Side-chain replacements in a nanobody against a phage tail assembly chaperone

The target is a putative phage tail assembly chaperone from Vibrionaceae.

Target sequence: METNKNEIVTKAETLSALELVKSMQGAQVAIVPISMRGHKIHDGMKFHVSLADYNKFLNSQQTGKISPTAAGKEFLMHTVDPEDAQLLEEILKVVGTIDTILPEVTNQISPNMQEALD

Starting nanobody, numbered sequentially along its chain: DVQLVESGGGLVQAGGSLRLSCAASGFTLGYYPMYWGRQAPGKGREWVSGINANSGHTAYASSVKGRFTISRDNAKNTLYLQMNNLKPEDTALYYCVKYAGYDYDSGEWPDDSWYWGQGTQVTVSS

Co-folded model of the target and the binder:
């Protein structure tokens, strides 16, 4: 007859955590301002990154058929807001731009799991 | 072998509607960014609308926003452009556009990374 209070509370907390994590699923948006050689090129280029985009980026590098740099360019071009795709392609032809843009996008979409301990 | 085949163009009165289709083969359309472009008589090619890869975020040129809708049906591997409230200035050859990107066969990033179909004509009479 008696309900296990600890078990009920544990189940409720598990469902809340599960529902909270599910609410975090979906495309993440990175916003990258771009300046080059003192010129402002874009105020905030948007990248819409889904789990599928991120997994494709990681998996393509494991095949040996594409370099990490080429995989990074594909990832950026697949996720950039369509209105900025032509501009981004031209930006990526400038030496060194991928070394700044790619990490900024991946850092912004990070779930910040260390900070979650706050 | 990538192919993009546009259809659905035609002659329509101003204020009318058309739906363009782009049948894609040789790749899975929903995994890649796709675009519509157009070229009016005597003018250069112009970006109209795009949808990025898996997230499906869409964008439109200001001249068509609110009147045109890009969509895709991944089961049919087909891209669509619904064009409503058409104006004479929408008269153009409309192209389905794919970003080609890295060329796995050559191992190189080609200078021309944009693949354009053959186009379908839209003519809007006043």
């Amino acid at each position: 007859m008696e309900t296990n209070k600890n078990e009920i509370v544990t189940k409720a907390e598990t469902l809340s955590a599960l529902e909270l994590v599910k609410s975090m699923q979906g495309a993440q948006v990175a916003i990258v301002p771009i300046s080059m050689r003192g010129h402002k090129i874009h105020d905030g280029m948007k990248f819409h990154v889904s789990l599928a985009d991120y997994n494709k980026f990681l998996n393509s590098q494991q095949t040996g058929k594409i370099s990490p740099t080429a995989a990074g360019k594909e990832f950026l071009m697949h996720t950039v807001d369509p209105e900025d795709a032509q501009l981004l392609e031209e930006i990526l032809k400038v030496v060194g731009t991928i070394d700044t843009i790619l990490p900024e996008v991946t850092n912004q979409i990070s779930p910040n799991m260390q900070e979650a301990l706050d | 072998d990538v192919q993009l085949v546009e259809s659905g163009g035609g002659l329509v009165q101003a204020g009318g509607s058309l739906r363009l289709s782009c049948a894609a083969s040789g790749f899975t359309l929903g995994y890649y960014p796709m675009y519509w472009g157009r070229q009016a008589p005597g003018k250069g090619r112009e970006w109209v609308s795009g949808i990025n890869a898996n997230s499906g975020h869409t964008a439109y040129a200001s001249s068509v926003k609110g009147r045109f809708t890009i969509s895709r049906d991944n089961a049919k591997n087909t891209l669509y452009l619904q064009m409503n409230n058409l104006k004479p200035e929408d008269t153009a050859l409309y192209y389905c556009v794919k970003y080609a990107g890295y060329d796995y066969d050559s191992g190189e990033w080609p200078d021309d990374s944009w693949y354009w179909g053959q186009g379908t004509q839209v003519t809007v009479s006043s």

Every structure and every effect on binding described here comes from computation, not from experiment.

The starting nanobody is the first parent, and the first candidate puts leucine in place of its Tyr31, in CDR1. Predicted binding is unchanged. Either residue only grazes target Lys56 and His78, so the ring probably contributes little, and the parent stays.

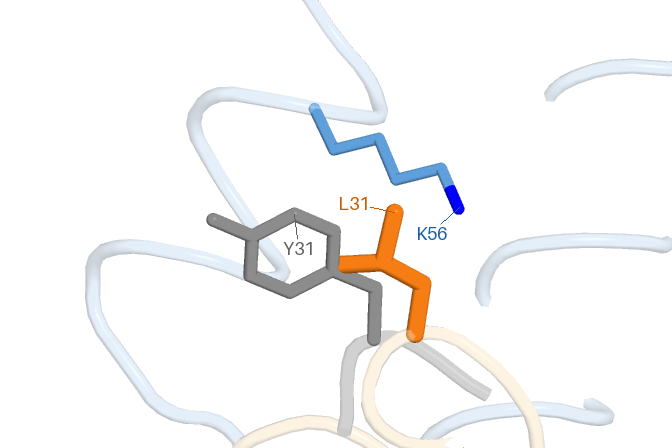
Leucine in place of Tyr31 beside target Lys56, with the old side chain in gray, the new one in orange and the target residue in blue. Dashes in these pictures mark polar contacts in a single prediction; some don't hold up in repeat predictions, and the text doesn't count them.

In CDR3, tryptophan in place of Tyr102 comes together with phenylalanine in place of Tyr104. The modelled interaction is about as strong as before. Trp102 keeps the contacts with target Ile66, Ala70 and Glu74 and adds a hydrogen bond to the backbone of target Lys65, while Phe104 rests against both Lys65 and Ile66. The added contacts bring no evident benefit, and neither replacement is kept.

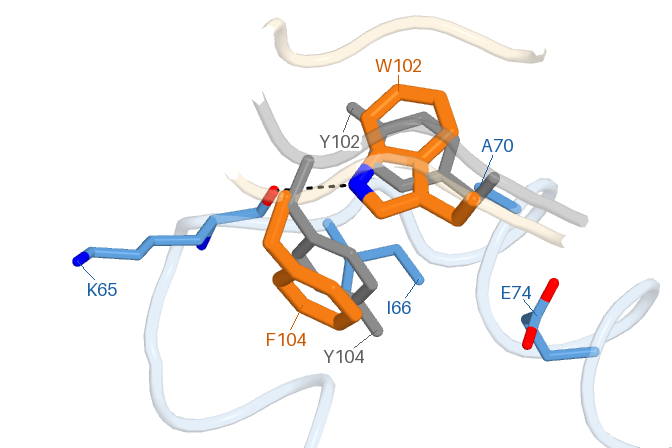
Tryptophan in place of Tyr102 and phenylalanine in place of Tyr104, with target Lys65, Ile66, Ala70 and Glu74.

With serine in place of Tyr99, also in CDR3, the nanobody is predicted to bind about equally well. The tyrosine lies against target Met77 and Glu89, whereas serine makes no lasting contact. Binder Trp109 leaves target Ala70 and picks up Met77, which may compensate. The parent keeps its tyrosine.

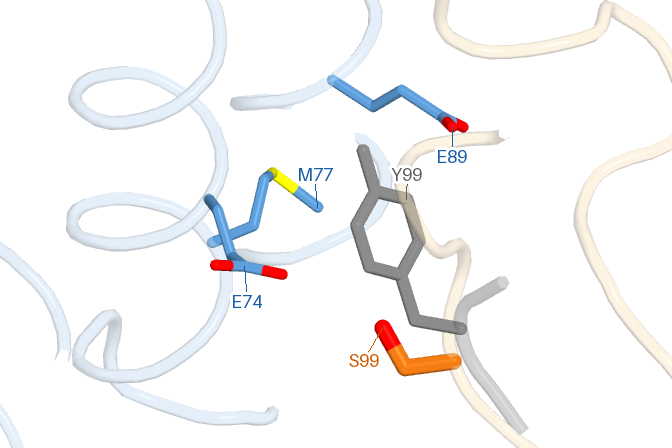
Serine in place of Tyr99, with target Glu74, Met77 and Glu89.

The next candidate has tyrosine in place of Ser55 in CDR2 and alanine in place of Tyr99. It is expected to be a weaker binder and is set aside. Position 55 exchanges target His48 for Ala27, and Ala99 gives up the tyrosine's packing. Binder Trp114 also parts from target Met77. Poorer coverage of that methionine may matter, but neither replacement can be blamed individually.

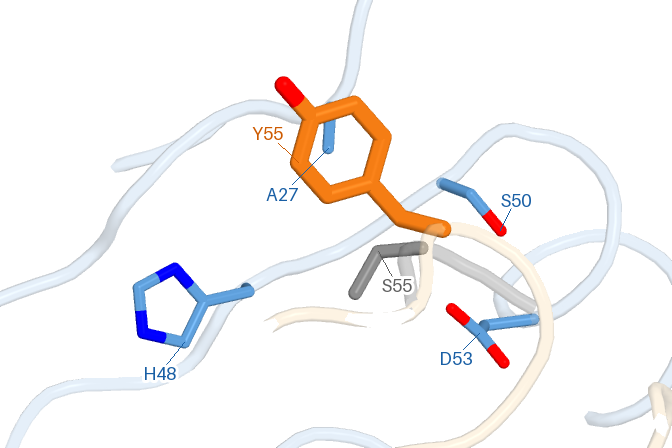
Tyrosine in place of Ser55, with target Ala27, His48, Ser50 and Asp53.

Aspartate in place of Gly101, in CDR3, is predicted to strengthen binding, and this candidate becomes the parent. The contacts do not explain why. Glycine only brushes target Glu74, and aspartate has no steady partner. Framework Trp47 of the binder gains contact with target Pro82, but hydrogen bonds from the binder's backbone to target His78 and Glu74 disappear.

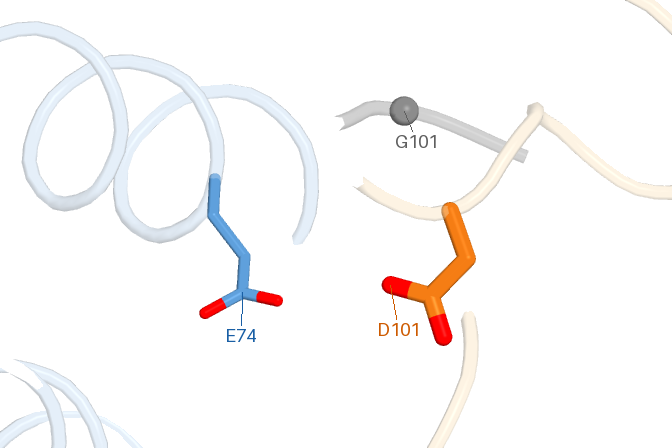
Aspartate in place of Gly101, with target Glu74.

On this new parent, lysine goes in place of Pro33 in CDR1. Predicted binding is reduced, so proline stays. Its ring sits against target His78, whereas lysine reaches target Ala85 and forms hydrogen bonds to the backbone of Met77 and Val80. Meanwhile, binder Tyr32 loses its packing against His78, and binder Tyr35 its packing against Ala85. The long side chain may disturb its neighbours more than its hydrogen bonds can repay.

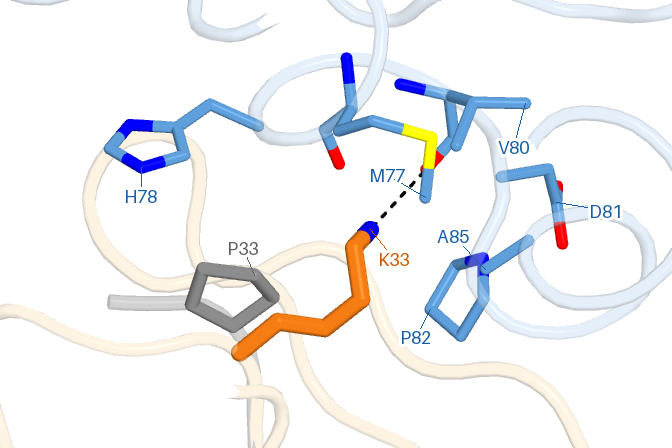
Lysine in place of Pro33, with target Met77, His78, Val80, Asp81, Pro82 and Ala85.

Serine in place of Tyr31 leaves predicted binding where it was and is not adopted. Like tyrosine and leucine, it merely skims target Lys56 and His78. That such different side chains are tolerated suggests this position is peripheral.

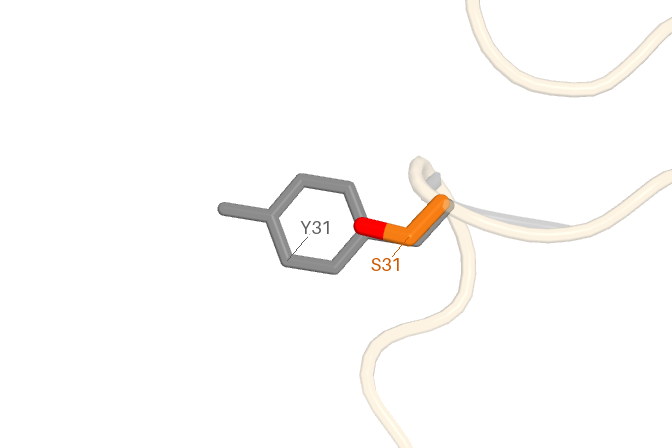
Serine in place of Tyr31, with no target residue near enough to draw.

With tyrosine in place of Asn54 in CDR2, the modelled interaction gets stronger. Both residues lie against target Ala52 and Asp53, and the asparagine's hydrogen bond to Asp53 is lost. A plausible reading is that a broad ring covers this helical surface better than a small amide, outweighing a bond that water could also supply. The parent now carries Tyr54 and Asp101.

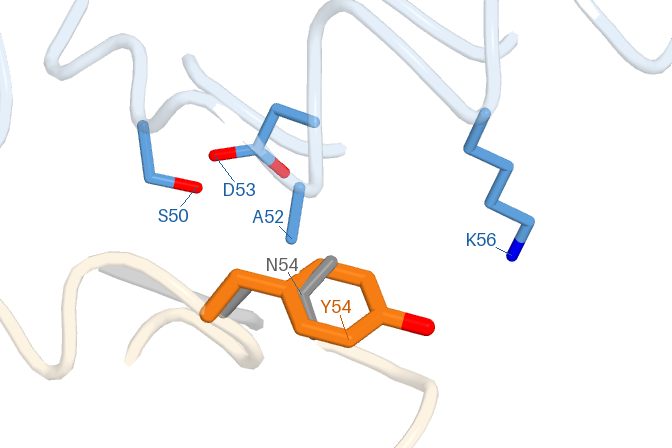
Tyrosine in place of Asn54, with target Ser50, Ala52, Asp53 and Lys56.

Threonine in place of Tyr35 in CDR1 is then combined with arginine in place of Tyr54. This candidate is predicted to bind far more weakly and is dropped. Threonine loses the ring's packing against target Pro82 and Ala85. Arginine still touches target Ala52 and Asp53 and forms a hydrogen bond to His78, but brings its positive charge close to target Lys56. Lost packing and repulsion could both contribute.

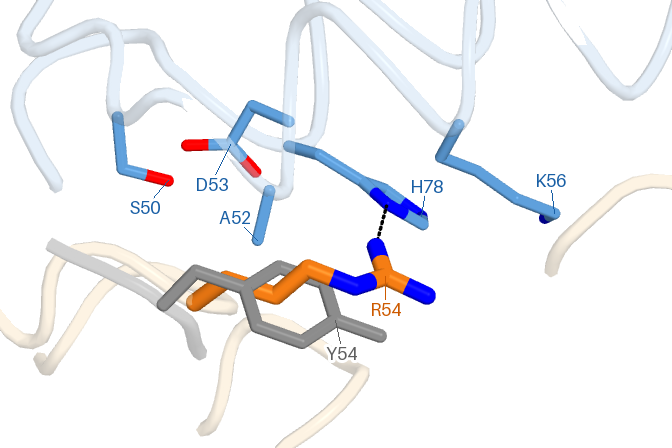
Arginine in place of Tyr54, with target Ser50, Ala52, Asp53, Lys56 and His78.

Tyrosine in place of Trp109, in CDR3, makes no appreciable difference to predicted binding. Both rings lean on target Lys73 and Glu74, whose side chains offer nonpolar carbon atoms below their charged tips. The smaller ring appears sufficient, but the parent retains tryptophan.

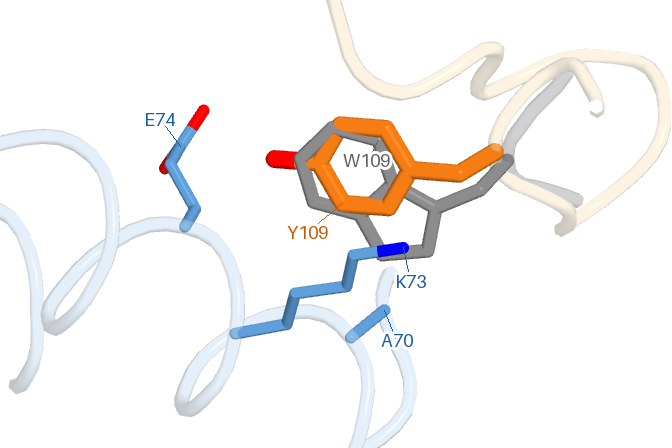
Tyrosine in place of Trp109, with target Ala70, Lys73 and Glu74.

Glutamate in place of Tyr99 is predicted to weaken binding and is not kept. It still touches target Met77 but no longer Glu89, and binder Trp114 loses contact with target Met77 and Ala85. Since serine was tolerated here, loss of the ring alone is an unlikely explanation. A negative charge may be unwelcome near the target's glutamates, or the cost may lie in unsettling Trp114.

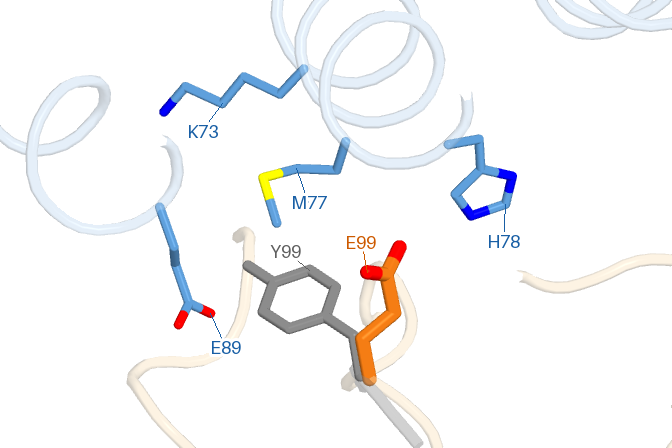
Glutamate in place of Tyr99, with target Lys73, Met77, His78 and Glu89.

Another candidate pairs tyrosine in place of Trp109 with proline in place of Ser113, both in CDR3. Predicted binding is unchanged, as is the parent. Proline meets target Glu89, where this parent's serine has no steady contact, and the backbone of binder Asp111 gains a hydrogen bond to target Lys93. Tyr109 keeps target Lys73 but loses Glu74, so gains and losses may cancel.

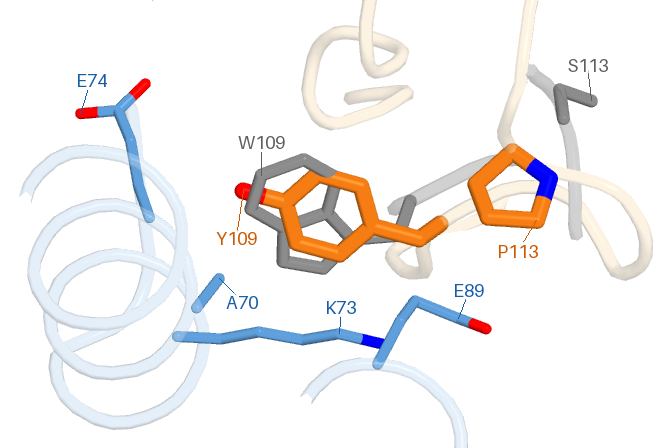
Tyrosine in place of Trp109 and proline in place of Ser113, with target Ala70, Lys73, Glu74 and Glu89.

With asparagine in place of Asp112 in CDR3, the modelled interaction holds level. Aspartate forms a salt bridge with target Lys93 but also sits near the negative charge of target Glu89. Neutral asparagine gives up the attraction and the repulsion together, which perhaps explains the even result. The parent keeps aspartate.

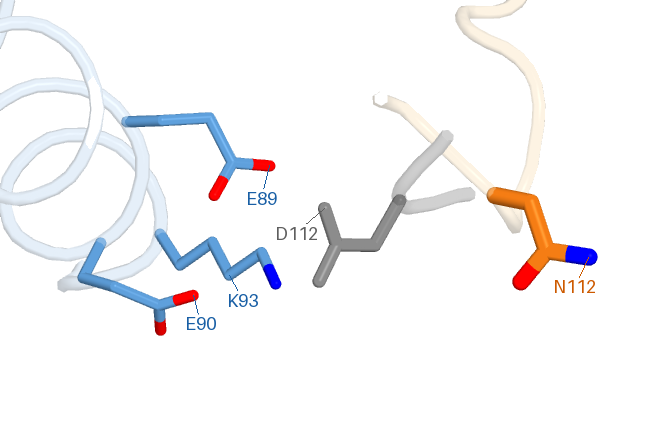
Asparagine in place of Asp112, with target Glu89, Glu90 and Lys93.

Next come glycine in place of Asp101, restoring the starting residue, and tyrosine in place of Trp109. This candidate is predicted to bind more tightly and becomes the parent, still carrying Tyr54. Tyr109 now lies across target Ala70, Lys73 and Glu74, with hydrogen bonds to Glu74 and the backbone of Ala70. Binder Tyr99 leaves target Glu89 and also bonds to Glu74, while binder Tyr102 bonds to the backbone of target Lys65.

Tyr109 brought no gain while Asp101 was present, so the effect seems to depend on the combination. Removing a nearby negative charge may let the tyrosine hydroxyls gather around target Glu74.

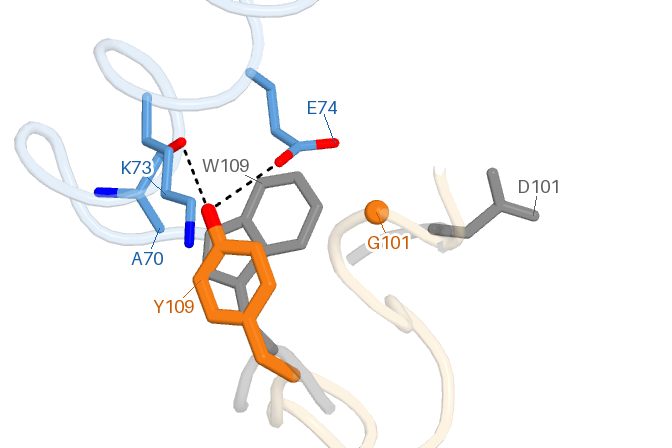
Glycine in place of Asp101 and tyrosine in place of Trp109, with target Ala70, Lys73 and Glu74.

Leucine in place of Ile51, in CDR2, gives a candidate expected to bind much like its parent. Both isomers make only glancing contact with target Pro82, so moving the side chain's branch point probably changes little at the interface. Isoleucine stays.

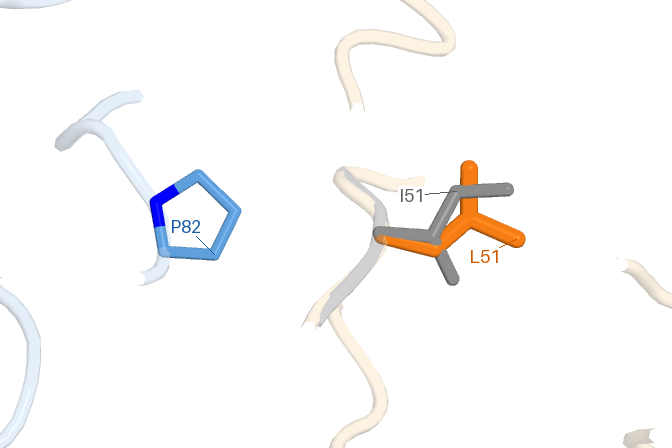
Leucine in place of Ile51, with target Pro82.

When glycine stands in place of Tyr109, the modelled interaction gets weaker. Without a side chain, the position loses its contacts with target Ala70, Lys73 and Glu74, and binder Tyr99 lets go of Glu74 too. The ring at 109 appears both to cover the helix and to support its neighbour, and the parent keeps it.

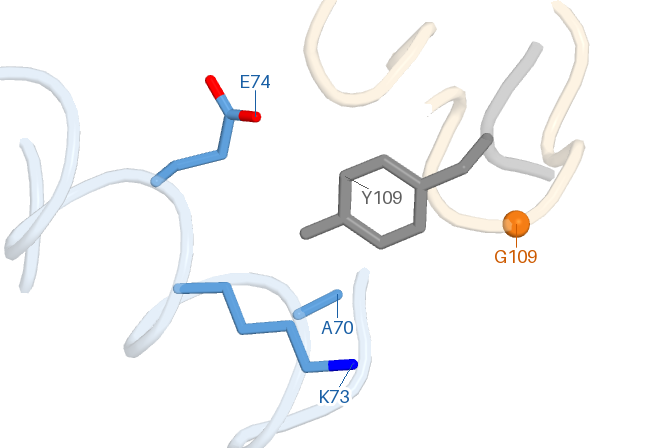
Glycine in place of Tyr109, with target Ala70, Lys73 and Glu74.

Valine is tried in place of Tyr35. Predicted binding is greatly reduced, and the candidate is discarded. Valine makes none of the ring's contacts with target Pro82 and Ala85. Binder Asn52 also loses a hydrogen bond to the backbone of target Val80, and binder Ser113 and Trp114 lose packing against target Glu89 and Met77, respectively. New contacts with target His78 do not compensate. A short, branched side chain apparently cannot fill this space, which suggests that threonine contributed to the earlier loss.

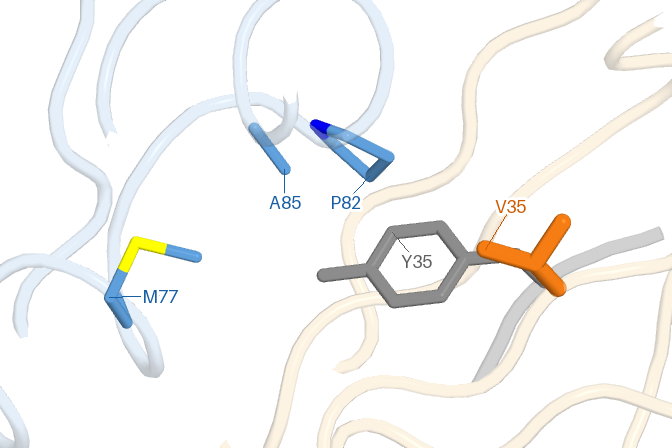
Valine in place of Tyr35, with target Met77, Pro82 and Ala85.

A candidate with glutamine in place of Pro33 and asparagine in place of Tyr99 is expected to be a much weaker binder, and the parent stands. Gln33 leaves target His78 for Pro82 and a hydrogen bond to the backbone of Val80. Asn99 trades target Glu74 and Met77 for a hydrogen bond to Glu89. The new polar contacts seem a poor exchange for the two rings, though the loss cannot be apportioned between the replacements.

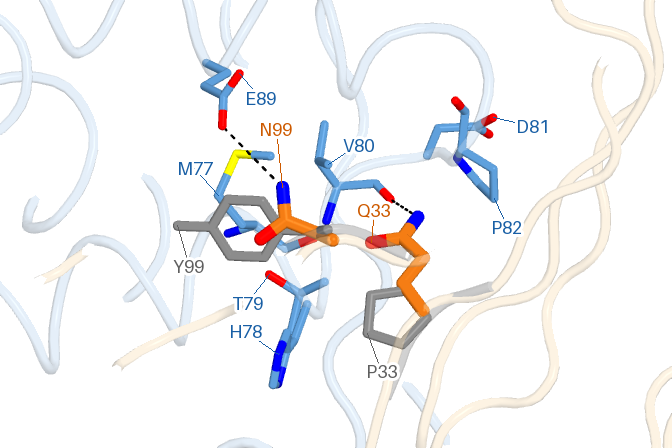
Glutamine in place of Pro33 and asparagine in place of Tyr99, with target Met77, His78, Thr79, Val80, Asp81, Pro82 and Glu89.

The best design overall differs from the start by tyrosine in place of Asn54 and tyrosine in place of Trp109, with glycine back at position 101. It is predicted to bind far more tightly than the starting nanobody, and its interface is modelled with confidence.

Final sequence: DVQLVESGGGLVQAGGSLRLSCAASGFTLGYYPMYWGRQAPGKGREWVSGINAYSGHTAYASSVKGRFTISRDNAKNTLYLQMNNLKPEDTALYYCVKYAGYDYDSGEYPDDSWYWGQGTQVTVSS

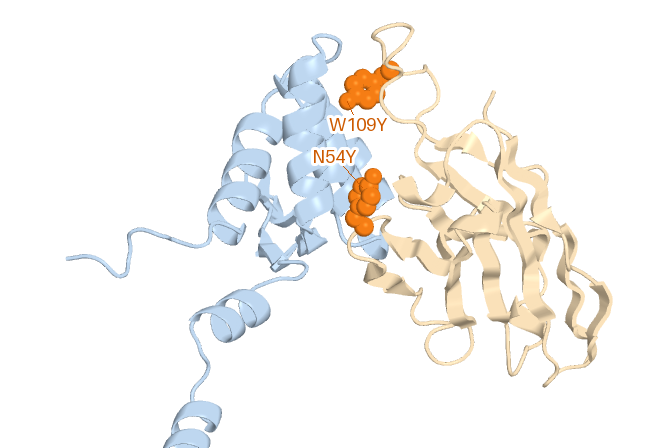
The whole final complex, with the target in pale blue, the binder in pale orange and the side chains that differ from the start as orange spheres.

Against this target, the predictions favor aromatic side chains spread over its helical surfaces. The clearest case is binder Tyr35, against target Pro82 and Ala85. Tyrosine is also favored at binder position 54, over target Ala52, Asp53 and Lys56. Position 109 calls for a ring against target Lys73 and Glu74, preferably tyrosine paired with Gly101, where it joins binder Tyr99 in hydrogen bonding to Glu74.

The predictions also favor keeping the compact binder Pro33 against target His78. Binder Trp114 covers target Met77, Ala85, Gln86 and Glu89, and several candidates with weaker predicted binding lose its contact with Met77. Binder Asn52 bonds to the target backbone at Thr79 and Val80, and binder His57 to target His48 and Asp81. Trp114, Asn52 and His57 are never replaced, so their importance is inferred from contacts. Binder positions 31, 51, 102, 104, 112 and 113 tolerate the replacements tried.

The modelled results argue against short, branched side chains at binder position 35, glycine at 109, lysine at 33 and glutamate at 99. Glutamine at 33, arginine at 54, tyrosine at 55 and alanine or asparagine at 99 are suspect, but appear only in pairs. Extra hydrogen bonds are generally not favored when they come at the expense of existing packing.